# Shaping a minibinder against a DUF4325 domain

The target is a bacterial DUF4325 domain-containing protein, and the sequence used here may be just one domain of it. Its partner is a helical minibinder of 76 residues.

Target sequence: MVIKITDHVTRCHTNNDGEKIFNLIKPLIDKGNKVELSFNGIDSITSSFVNSAFIELLQYFEFSHIRSRLNFISTNKSINQIIRKRFKFETEDRQKLELREAI

Starting binder: SLRAFRRLLREIHAAARQPLTRREFERLIDEFELRFAEIAWRLRRGGLPKAELNEVFEEFDAYMEKLRRAARRAPD

This is the structural model for those sequences.
């Protein structure tokens, strides 16, 4: 299923922008659907948007489930880097910090 | 902590005013994004409510937009 972001928000900037996208995709992923999210017409995104739209999914699903169900298309290098780095922090780097604090 | 967040914002503001190359700005953007991710995680773990954390994210993004604009205008 393809969802074009610009059909639902004009920019990927605010937490509200991200919440709108989250509310579209979370039910589909919950049902096990594969979702292709198209960034066509979007040049850049923010940490607020990524957090609200995508990172919030980690409260409901394992990362492996999200990765197998959610695909981003029509992106650019900047968009890919923000998304990849933030998921890496939440799934990998955070665990390292938690271990340091346990000492 | 919120103190660490305010310090980060000041550093971003100062960096955006520097006469740096595009590559230097891009390195700073990566560094600030990583530092912010850790600060945000610590704020959430320390009990900052979601609404306030959202405001923290939006303020961070506003400061980073200034830095990204500087990077776009910088020489190679």
């Amino acid at each position: 299923m393809v969802i074009k972001i610009t059909d639902h928000v004009t920019r990927c900037h605010t937490n509200n922008d991200g919440e709108k996208i989250f509310n579209l995709i979370k039910p589909l992923i919950d049902k096990g659907n594969k979702v292709e999210l198209s960034f066509n017409g979007i040049d850049s995104i923010t940490s607020s948007f990524v957090n609200s739209a995508f990172i919030e999914l980690l409260q409901y699903f394992e990362f492996s489930h999200i990765r197998s169900r959610l695909n981003f298309i029509s992106t650019n290098k900047s968009i890919n880097q923000i998304i990849r780095k933030r998921f890496k922090f939440e799934t990998e780097d955070r665990q390292k910090l938690e271990l340091r604090e346990a000492i | 902590s919120l103190r660490a967040f305010r310090r980060l914002l000041r550093e971003i503001h100062a960096a955006a005013r520097q006469p740096l190359t595009r590559r230097e700005f891009e390195r700073l953007i990566d560094e600030f994004e990583l530092r912010f991710a850790e600060i945000a995680w610590r704020l959430r773990r320390g009990g900052l409510p979601k609404a306030e954390l959202n405001e923290v994210f939006e303020e961070f993004d506003a400061y980073m937009e200034k830095l990204r604009r500087a990077a776009r205008r910088a020489p190679d």

The site is mostly helical. On one side, target Thr14, Asn15, Thr46, Ser47 and Ser48 offer polar groups to the binder's third helix. On the other, the second helix lies against target Phe89 and Leu97, amid charged residues such as Lys85, Arg86, Arg94 and Glu101.

All structures and binding effects here are a prediction model's presumably reasonable guesses, not measurements. Each candidate is made from the current lead, the best design so far, and compared with it.

## R69E

Binder Arg69, in the third helix, has no steady contact with the target. Changing it to glutamate leaves the score about level, so the starting design remains the lead. Glu69 makes no steady contact either, which probably explains why reversing the charge matters so little.

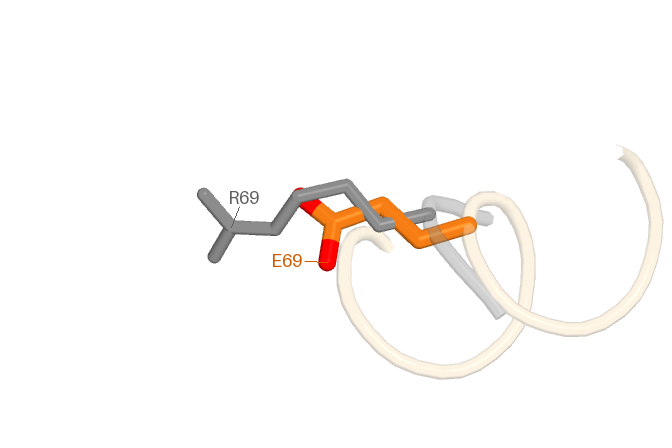
R69E has no target residue near enough to draw; in these close-ups the old side chain is gray, the new one orange and target residues blue. Dashes in these pictures mark polar contacts in a single prediction; the text follows the consensus of the predictions, so the two can differ.

## F57W

Binder Phe57, also in the third helix, rests against target Ser47, Ser48, Asn51 and Arg86, and makes a backbone hydrogen bond to Ser48. With tryptophan here, the candidate is predicted to bind far better and becomes the current lead.

Trp57 keeps Ser47, Asn51 and Arg86 but lets go of Ser48. Binder Glu33 trades its hydrogen bond to Ser47 for a salt bridge with Lys85, and binder Glu58 reaches Thr14, while binder Glu38 and Phe60 lose packing. The larger ring may fill the space more fully, though these mixed shifts hardly explain so large a gain.

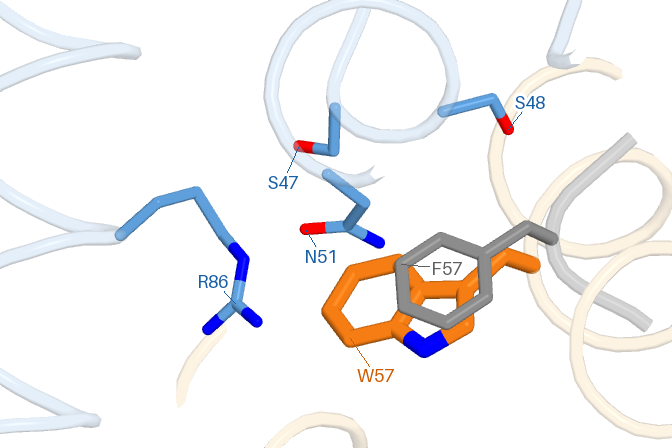
F57W with target Ser47, Ser48, Asn51 and Arg86.

## A37F

In the second helix, binder Ala37 touches only target Phe89. The phenylalanine candidate scores above the lead, and the change is carried forward.

Phe37 reaches Lys85 and Arg86 as well as Phe89, and binder Asp61 gains a hydrogen bond to Thr46. Lysine and arginine have long hydrocarbon stems beneath their charges, so this patch probably offers a ring more nonpolar surface than a methyl group can cover.

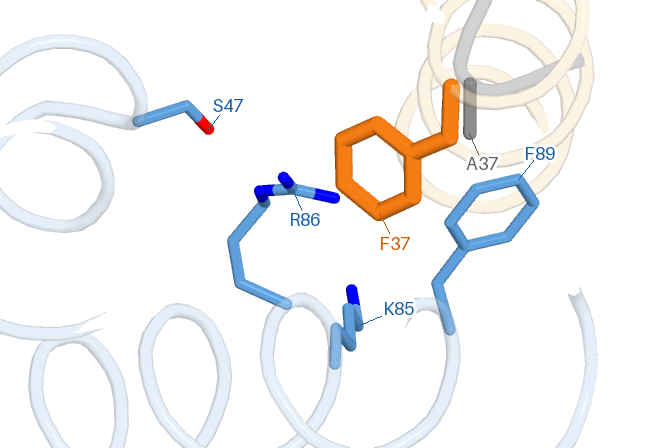
A37F with target Ser47, Lys85, Arg86 and Phe89.

## N54S

Binder Asn54, in the third helix, lies against target Asn15 and makes a backbone hydrogen bond to it. Shortening it to serine gives worse predicted binding, and the lead keeps asparagine. The hydrogen bond survives but the packing does not, suggesting that serine is too short to cover Asn15.

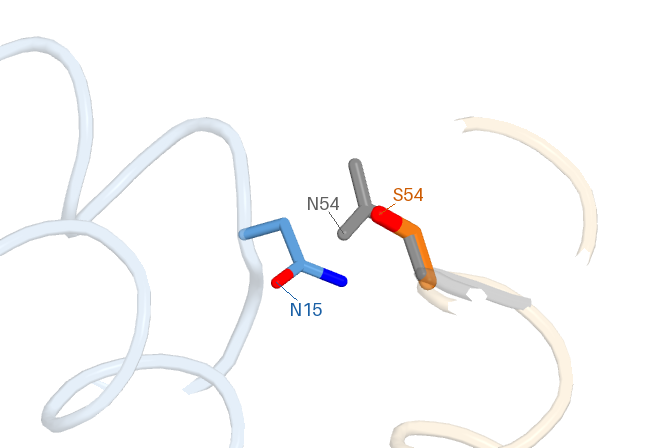
N54S beside target Asn15.

## F37W

This change puts tryptophan in place of binder Phe37, which sits against target Lys85, Arg86 and Phe89. The candidate scores below the lead and is set aside.

Trp37 touches the same residues, and binder Trp57 even gains packing on Ser48, so the contacts do not explain the drop. The double ring may simply fit less comfortably.

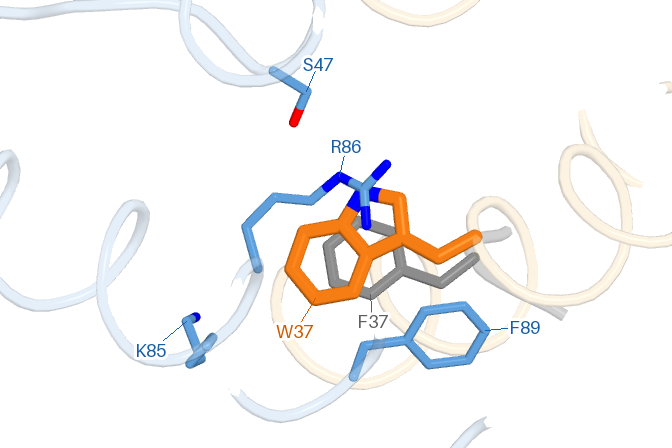
F37W with target Ser47, Lys85, Arg86 and Phe89.

## E38K

Binder Glu38, in the second helix, leans on target Leu97. Predicted binding is essentially unchanged with lysine, and the lead stands. Lys38 touches both Leu97 and Phe89. Since either charge is tolerated, the side chain's hydrocarbon stem may be what this spot uses.

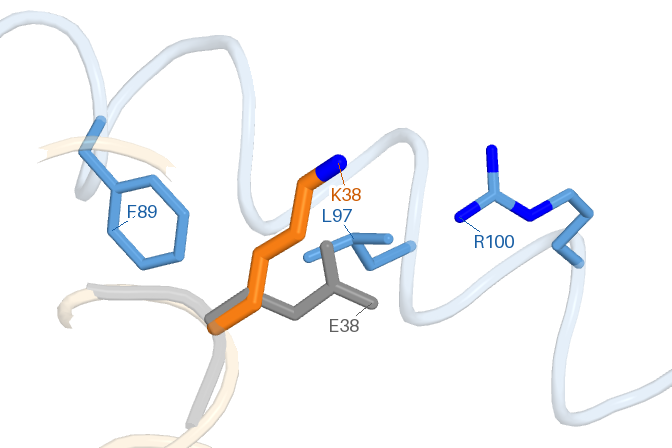
E38K with target Phe89, Leu97 and Arg100.

## F37L

Leucine replaces the ring of binder Phe37 that spans target Lys85, Arg86 and Phe89. This candidate is predicted to bind worse, so phenylalanine stays.

Leu37 misses Lys85. The binder's third helix also loses links present in the lead: Trp57 to Ser48, Glu58 to Thr14 and Asp61 to Thr46. Hydrophobicity alone seems insufficient, and the reach of a flat ring may help seat both helices.

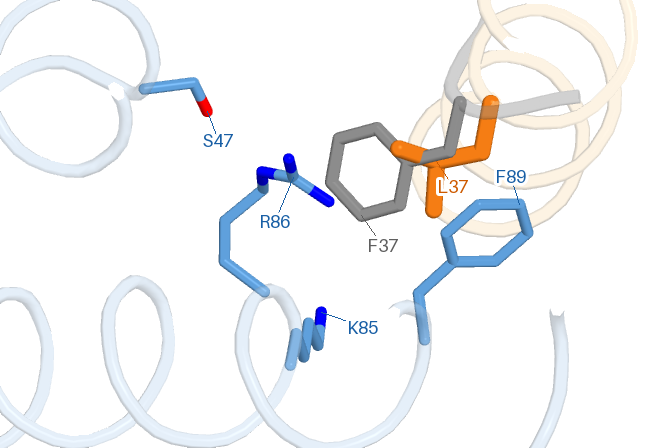
F37L with target Ser47, Lys85, Arg86 and Phe89.

## E38S and E58D

Both changes shorten a binder glutamate. Glu38 touches target Leu97, while Glu58 packs against Thr14 and Asn15, hydrogen-bonds to the side chain and backbone of Asn15, and makes a backbone hydrogen bond to Ser48. Together the changes score far below the lead, and neither is kept.

Ser38 only grazes Phe89 and Leu97. Asp58 still bonds to Asn15 and Ser48, but loses the packing and the bond to Asn15's backbone. Binder Asp61 loses its bond to Thr46, and a new salt bridge from binder Arg44 to Glu56 does not compensate. Lost reach is a plausible cause, but the blame cannot be divided between the changes.

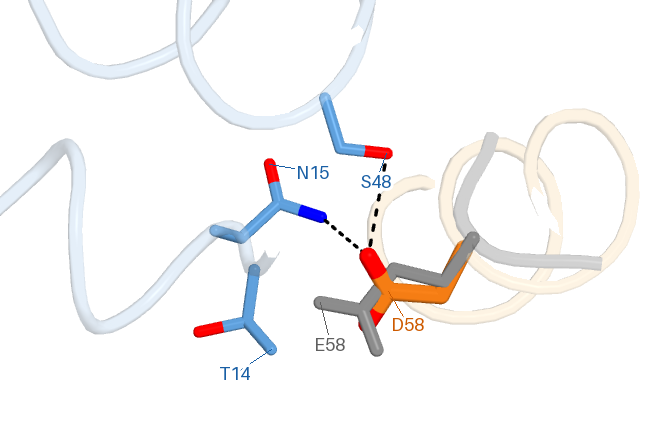
E58D with target Thr14, Asn15 and Ser48.

## W57Y

Binder Trp57 packs against target Ser47, Asn51 and Arg86, and in the current lead has a backbone hydrogen bond to Ser48. Tyrosine here is predicted to bind worse, leaving the lead in place.

Tyr57 keeps those contacts and adds packing on Ser48 and a hydrogen bond to Arg86, though binder Glu58 slips off Thr14. The contacts give no clear reason for the drop, and an extra hydrogen bond evidently guarantees nothing.

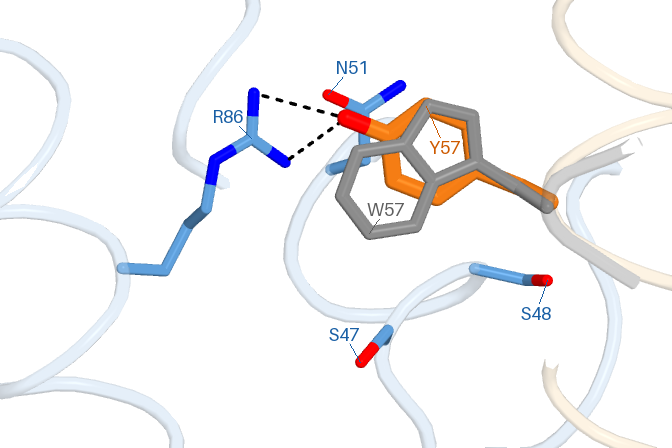
W57Y with target Ser47, Ser48, Asn51 and Arg86.

## E33W and W41V

In the binder's second helix, Glu33 forms a salt bridge with target Lys85, and Trp41 spreads over Phe89, Arg94, Leu97 and Glu98. Changing them to tryptophan and valine puts the candidate far below the lead, and both changes are dropped.

Trp33 touches Ser47 and Arg86 but cannot form the salt bridge, while Val41 reaches only Leu97. Binder Trp57 loses its bond to Ser48, and Asp61 swaps a bond to Thr46 for one to Ser47. Either change, or their combination, could be responsible.

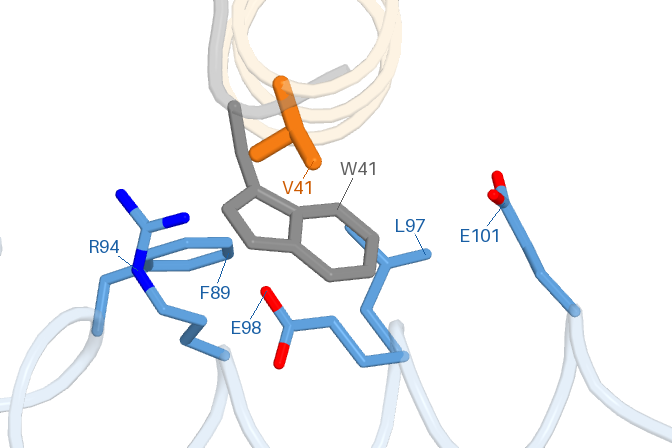
W41V with target Phe89, Arg94, Leu97, Glu98 and Glu101.

## W57F and F60Y

Binder Trp57, against target Ser47, Asn51 and Arg86, returns to phenylalanine. One helical turn away, Phe60, which now has no steady target contact, becomes tyrosine. The pair is predicted to bind better and takes over as the current lead, retaining Phe37.

Phe57 adds packing on Ser48, and Tyr60 settles against Ser47. Neither change can be credited alone. Since tryptophan earlier scored far above phenylalanine at 57, the preferred ring probably depends on its neighbours, which now include Phe37 and Tyr60.

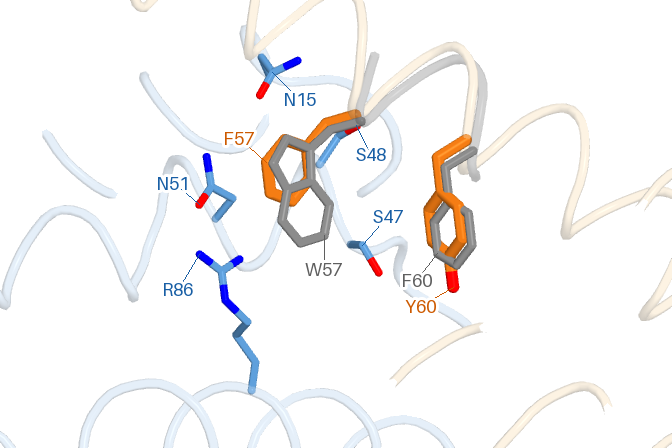
W57F and F60Y with target Asn15, Ser47, Ser48, Asn51 and Arg86.

## S1G

Binder Ser1 sits in a loop at the start of the chain, without steady target contact. Glycine makes no appreciable difference to the score and is not adopted. It too stays out of the interface, the likely reason for the tie.

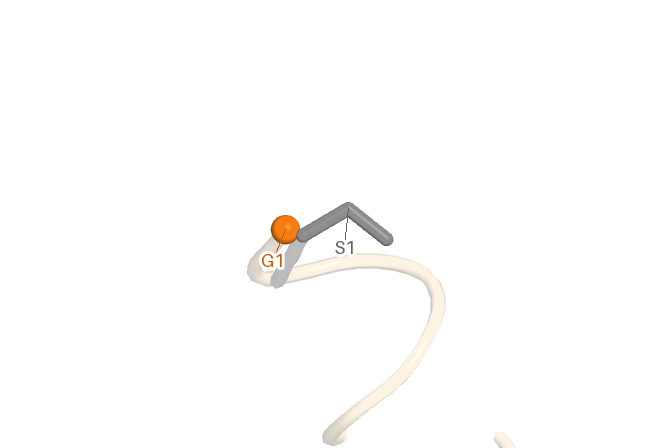
S1G, with no target residue close enough to draw.

## F57A and E58T

Binder Phe57 covers target Ser47, Ser48, Asn51 and Arg86, while Glu58 engages Thr14, Asn15 and Ser48. With alanine and threonine in their places, predicted binding is far worse, and the lead is retained.

The model cannot place this binder with confidence, so no new contacts can be described. Removing the ring and the long acid together probably strips away too much of the interface, though their separate shares are unknown.

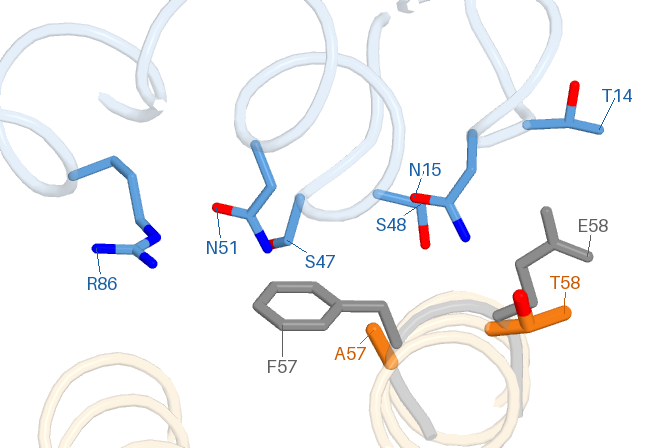
F57A and E58T with target Thr14, Asn15, Ser47, Ser48, Asn51 and Arg86.

## F37N

Asparagine takes the place of binder Phe37 against target Lys85, Arg86 and Phe89. The candidate scores far below the lead and is discarded.

Asn37 hydrogen-bonds to Arg86 and still touches Phe89, but no longer packs against Lys85 or Arg86. Binder Phe57 loses packing on Ser48 and Tyr60 on Ser47, although Lys50 gains a salt bridge to target Glu56. A small amide seems a poor substitute for a ring's broad surface.

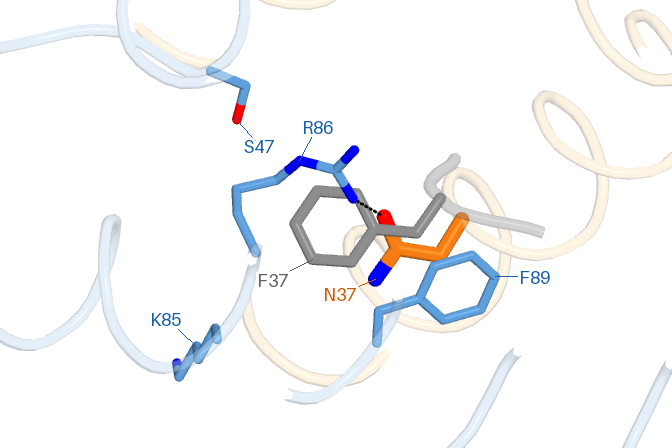
F37N with target Ser47, Lys85, Arg86 and Phe89.

## F37Y and E38N

Binder Phe37, on target Lys85, Arg86 and Phe89, becomes tyrosine. Glu38, which in this lead touches Phe89 and Leu97 and forms a salt bridge with Arg100, becomes asparagine. The result scores about even with the lead, which stays.

Tyr37 keeps Arg86 and Phe89 but not Lys85. Asn38 keeps the packing without the salt bridge, and binder Leu34 comes against Phe89. A similar-sized ring at 37 and a neutral residue at 38 appear acceptable, although opposing effects could be cancelling.

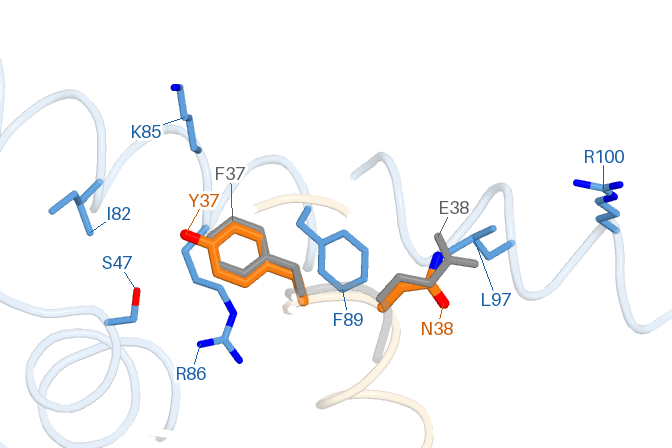
F37Y and E38N with target residues including Lys85, Arg86, Phe89, Leu97 and Arg100.

## K50R and D61Q

In the binder's third helix, Lys50 only brushes target Glu19 and Glu56. Asp61 nestles against Thr46 and Ser47, hydrogen-bonding to Thr46, Ser48 and the backbone of Ser47 and Ser48. The candidate with arginine and glutamine is predicted to bind far worse and is not kept.

Arg50 gains a salt bridge to Glu19, but Gln61 merely touches Thr46. Binder Glu58 also loses its backbone bond to Ser48, and Tyr60 leaves Ser47. The vanished hydrogen bonds are the likelier cause, though this pair cannot establish that.

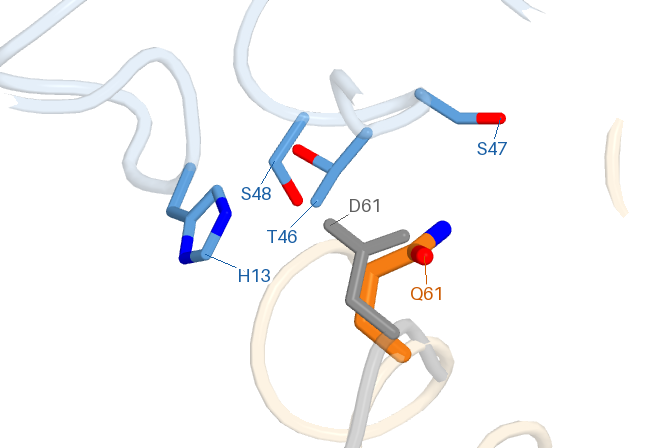
D61Q with target His13, Thr46, Ser47 and Ser48.

## D61Q

Here glutamine alone replaces binder Asp61, the hydrogen-bond partner of the target's Thr46 to Ser48 stretch. This candidate also scores far below the lead, so aspartate stays.

Gln61 again keeps only packing on Thr46, with the same losses at binder Glu58 and Tyr60. D61Q is therefore enough for a large drop without K50R. A short carboxylate suits the hydroxyls and exposed backbone amides at the start of a helix, and longer, neutral glutamine probably cannot match that geometry.

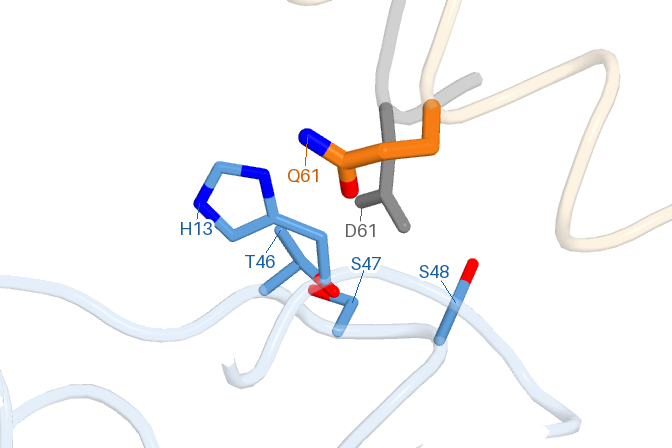
D61Q on its own, with target His13, Thr46, Ser47 and Ser48.

## R42H

Binder Arg42, in the second helix, forms a salt bridge with target Glu101 but sits near the like charge of Arg100. Histidine leaves predicted binding about the same, and the lead holds. His42 hydrogen-bonds to Glu101, so a weaker attraction may be offset by relief from repulsion.

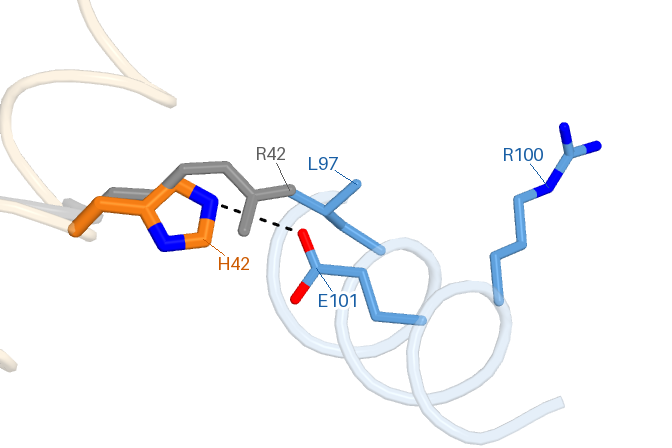
R42H with target Leu97, Arg100 and Glu101.

## W41D

Aspartate replaces binder Trp41, which covers target Phe89, Arg94, Leu97 and Glu98. The candidate scores level with the lead and does not displace it.

Asp41 gives up Leu97 and Glu98, keeps Phe89 and Arg94, and forms a salt bridge with Arg94. Binder Arg45 and Lys50 gain salt bridges to Glu98 and Glu56, and Leu34 touches Phe89. These gains may repay the lost packing, so a large ring appears optional here.

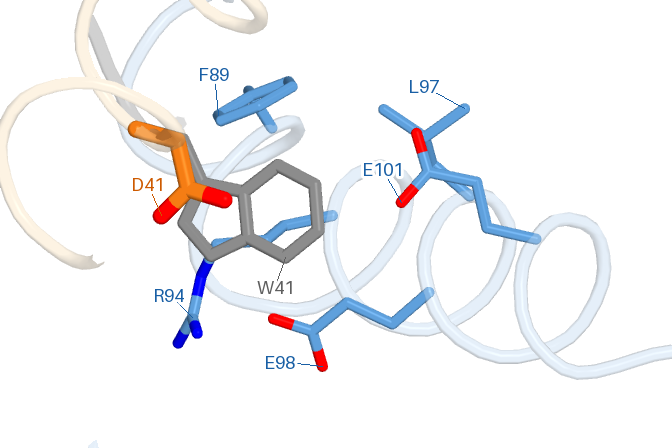
W41D with target Phe89, Arg94, Leu97, Glu98 and Glu101.

## The resulting design

The best design is the lead that emerged from W57F and F60Y. Because position 57 returned to phenylalanine, it differs from the start only by A37F and F60Y. It is predicted to bind far better than the starting design, with a confidently modelled interface.

Final binder: SLRAFRRLLREIHAAARQPLTRREFERLIDEFELRFFEIAWRLRRGGLPKAELNEVFEEYDAYMEKLRRAARRAPD

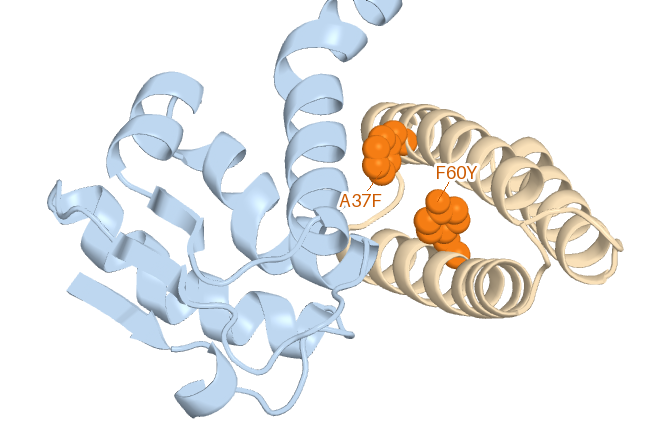
The final complex, with the target pale blue, the binder pale orange and side chains that differ from the start as orange spheres.

## What this target wants from a binder

On the polar side, the predictions favor aspartate at binder position 61, bonded to target Thr46, Ser47 and Ser48, and asparagine over serine at 54, against Asn15. They also support glutamate at 58 and an aromatic ring at 57, though Glu58 and the ring were only ever removed in paired changes. Tryptophan at 57 does well alongside Phe60, and the combination of Phe57 and Tyr60 does better still.

On the second helix, they favor phenylalanine at 37, lying across target Lys85, Arg86 and Phe89, with tyrosine a possible alternative seen only alongside E38N. Positions 38, 41 and 42 each tolerate a different chemistry that keeps some contact, while the changes at 1 and 69 make little difference.

The predictions argue against glutamine at 61, tyrosine in place of Trp57, and alanine, leucine, asparagine or tryptophan at 37. They also disfavor shortening 58 together with 38 or 57, and combining E33W with W41V. Throughout, a new hydrogen bond or salt bridge does not rescue a candidate that loses the fit around binder positions 37 and 61.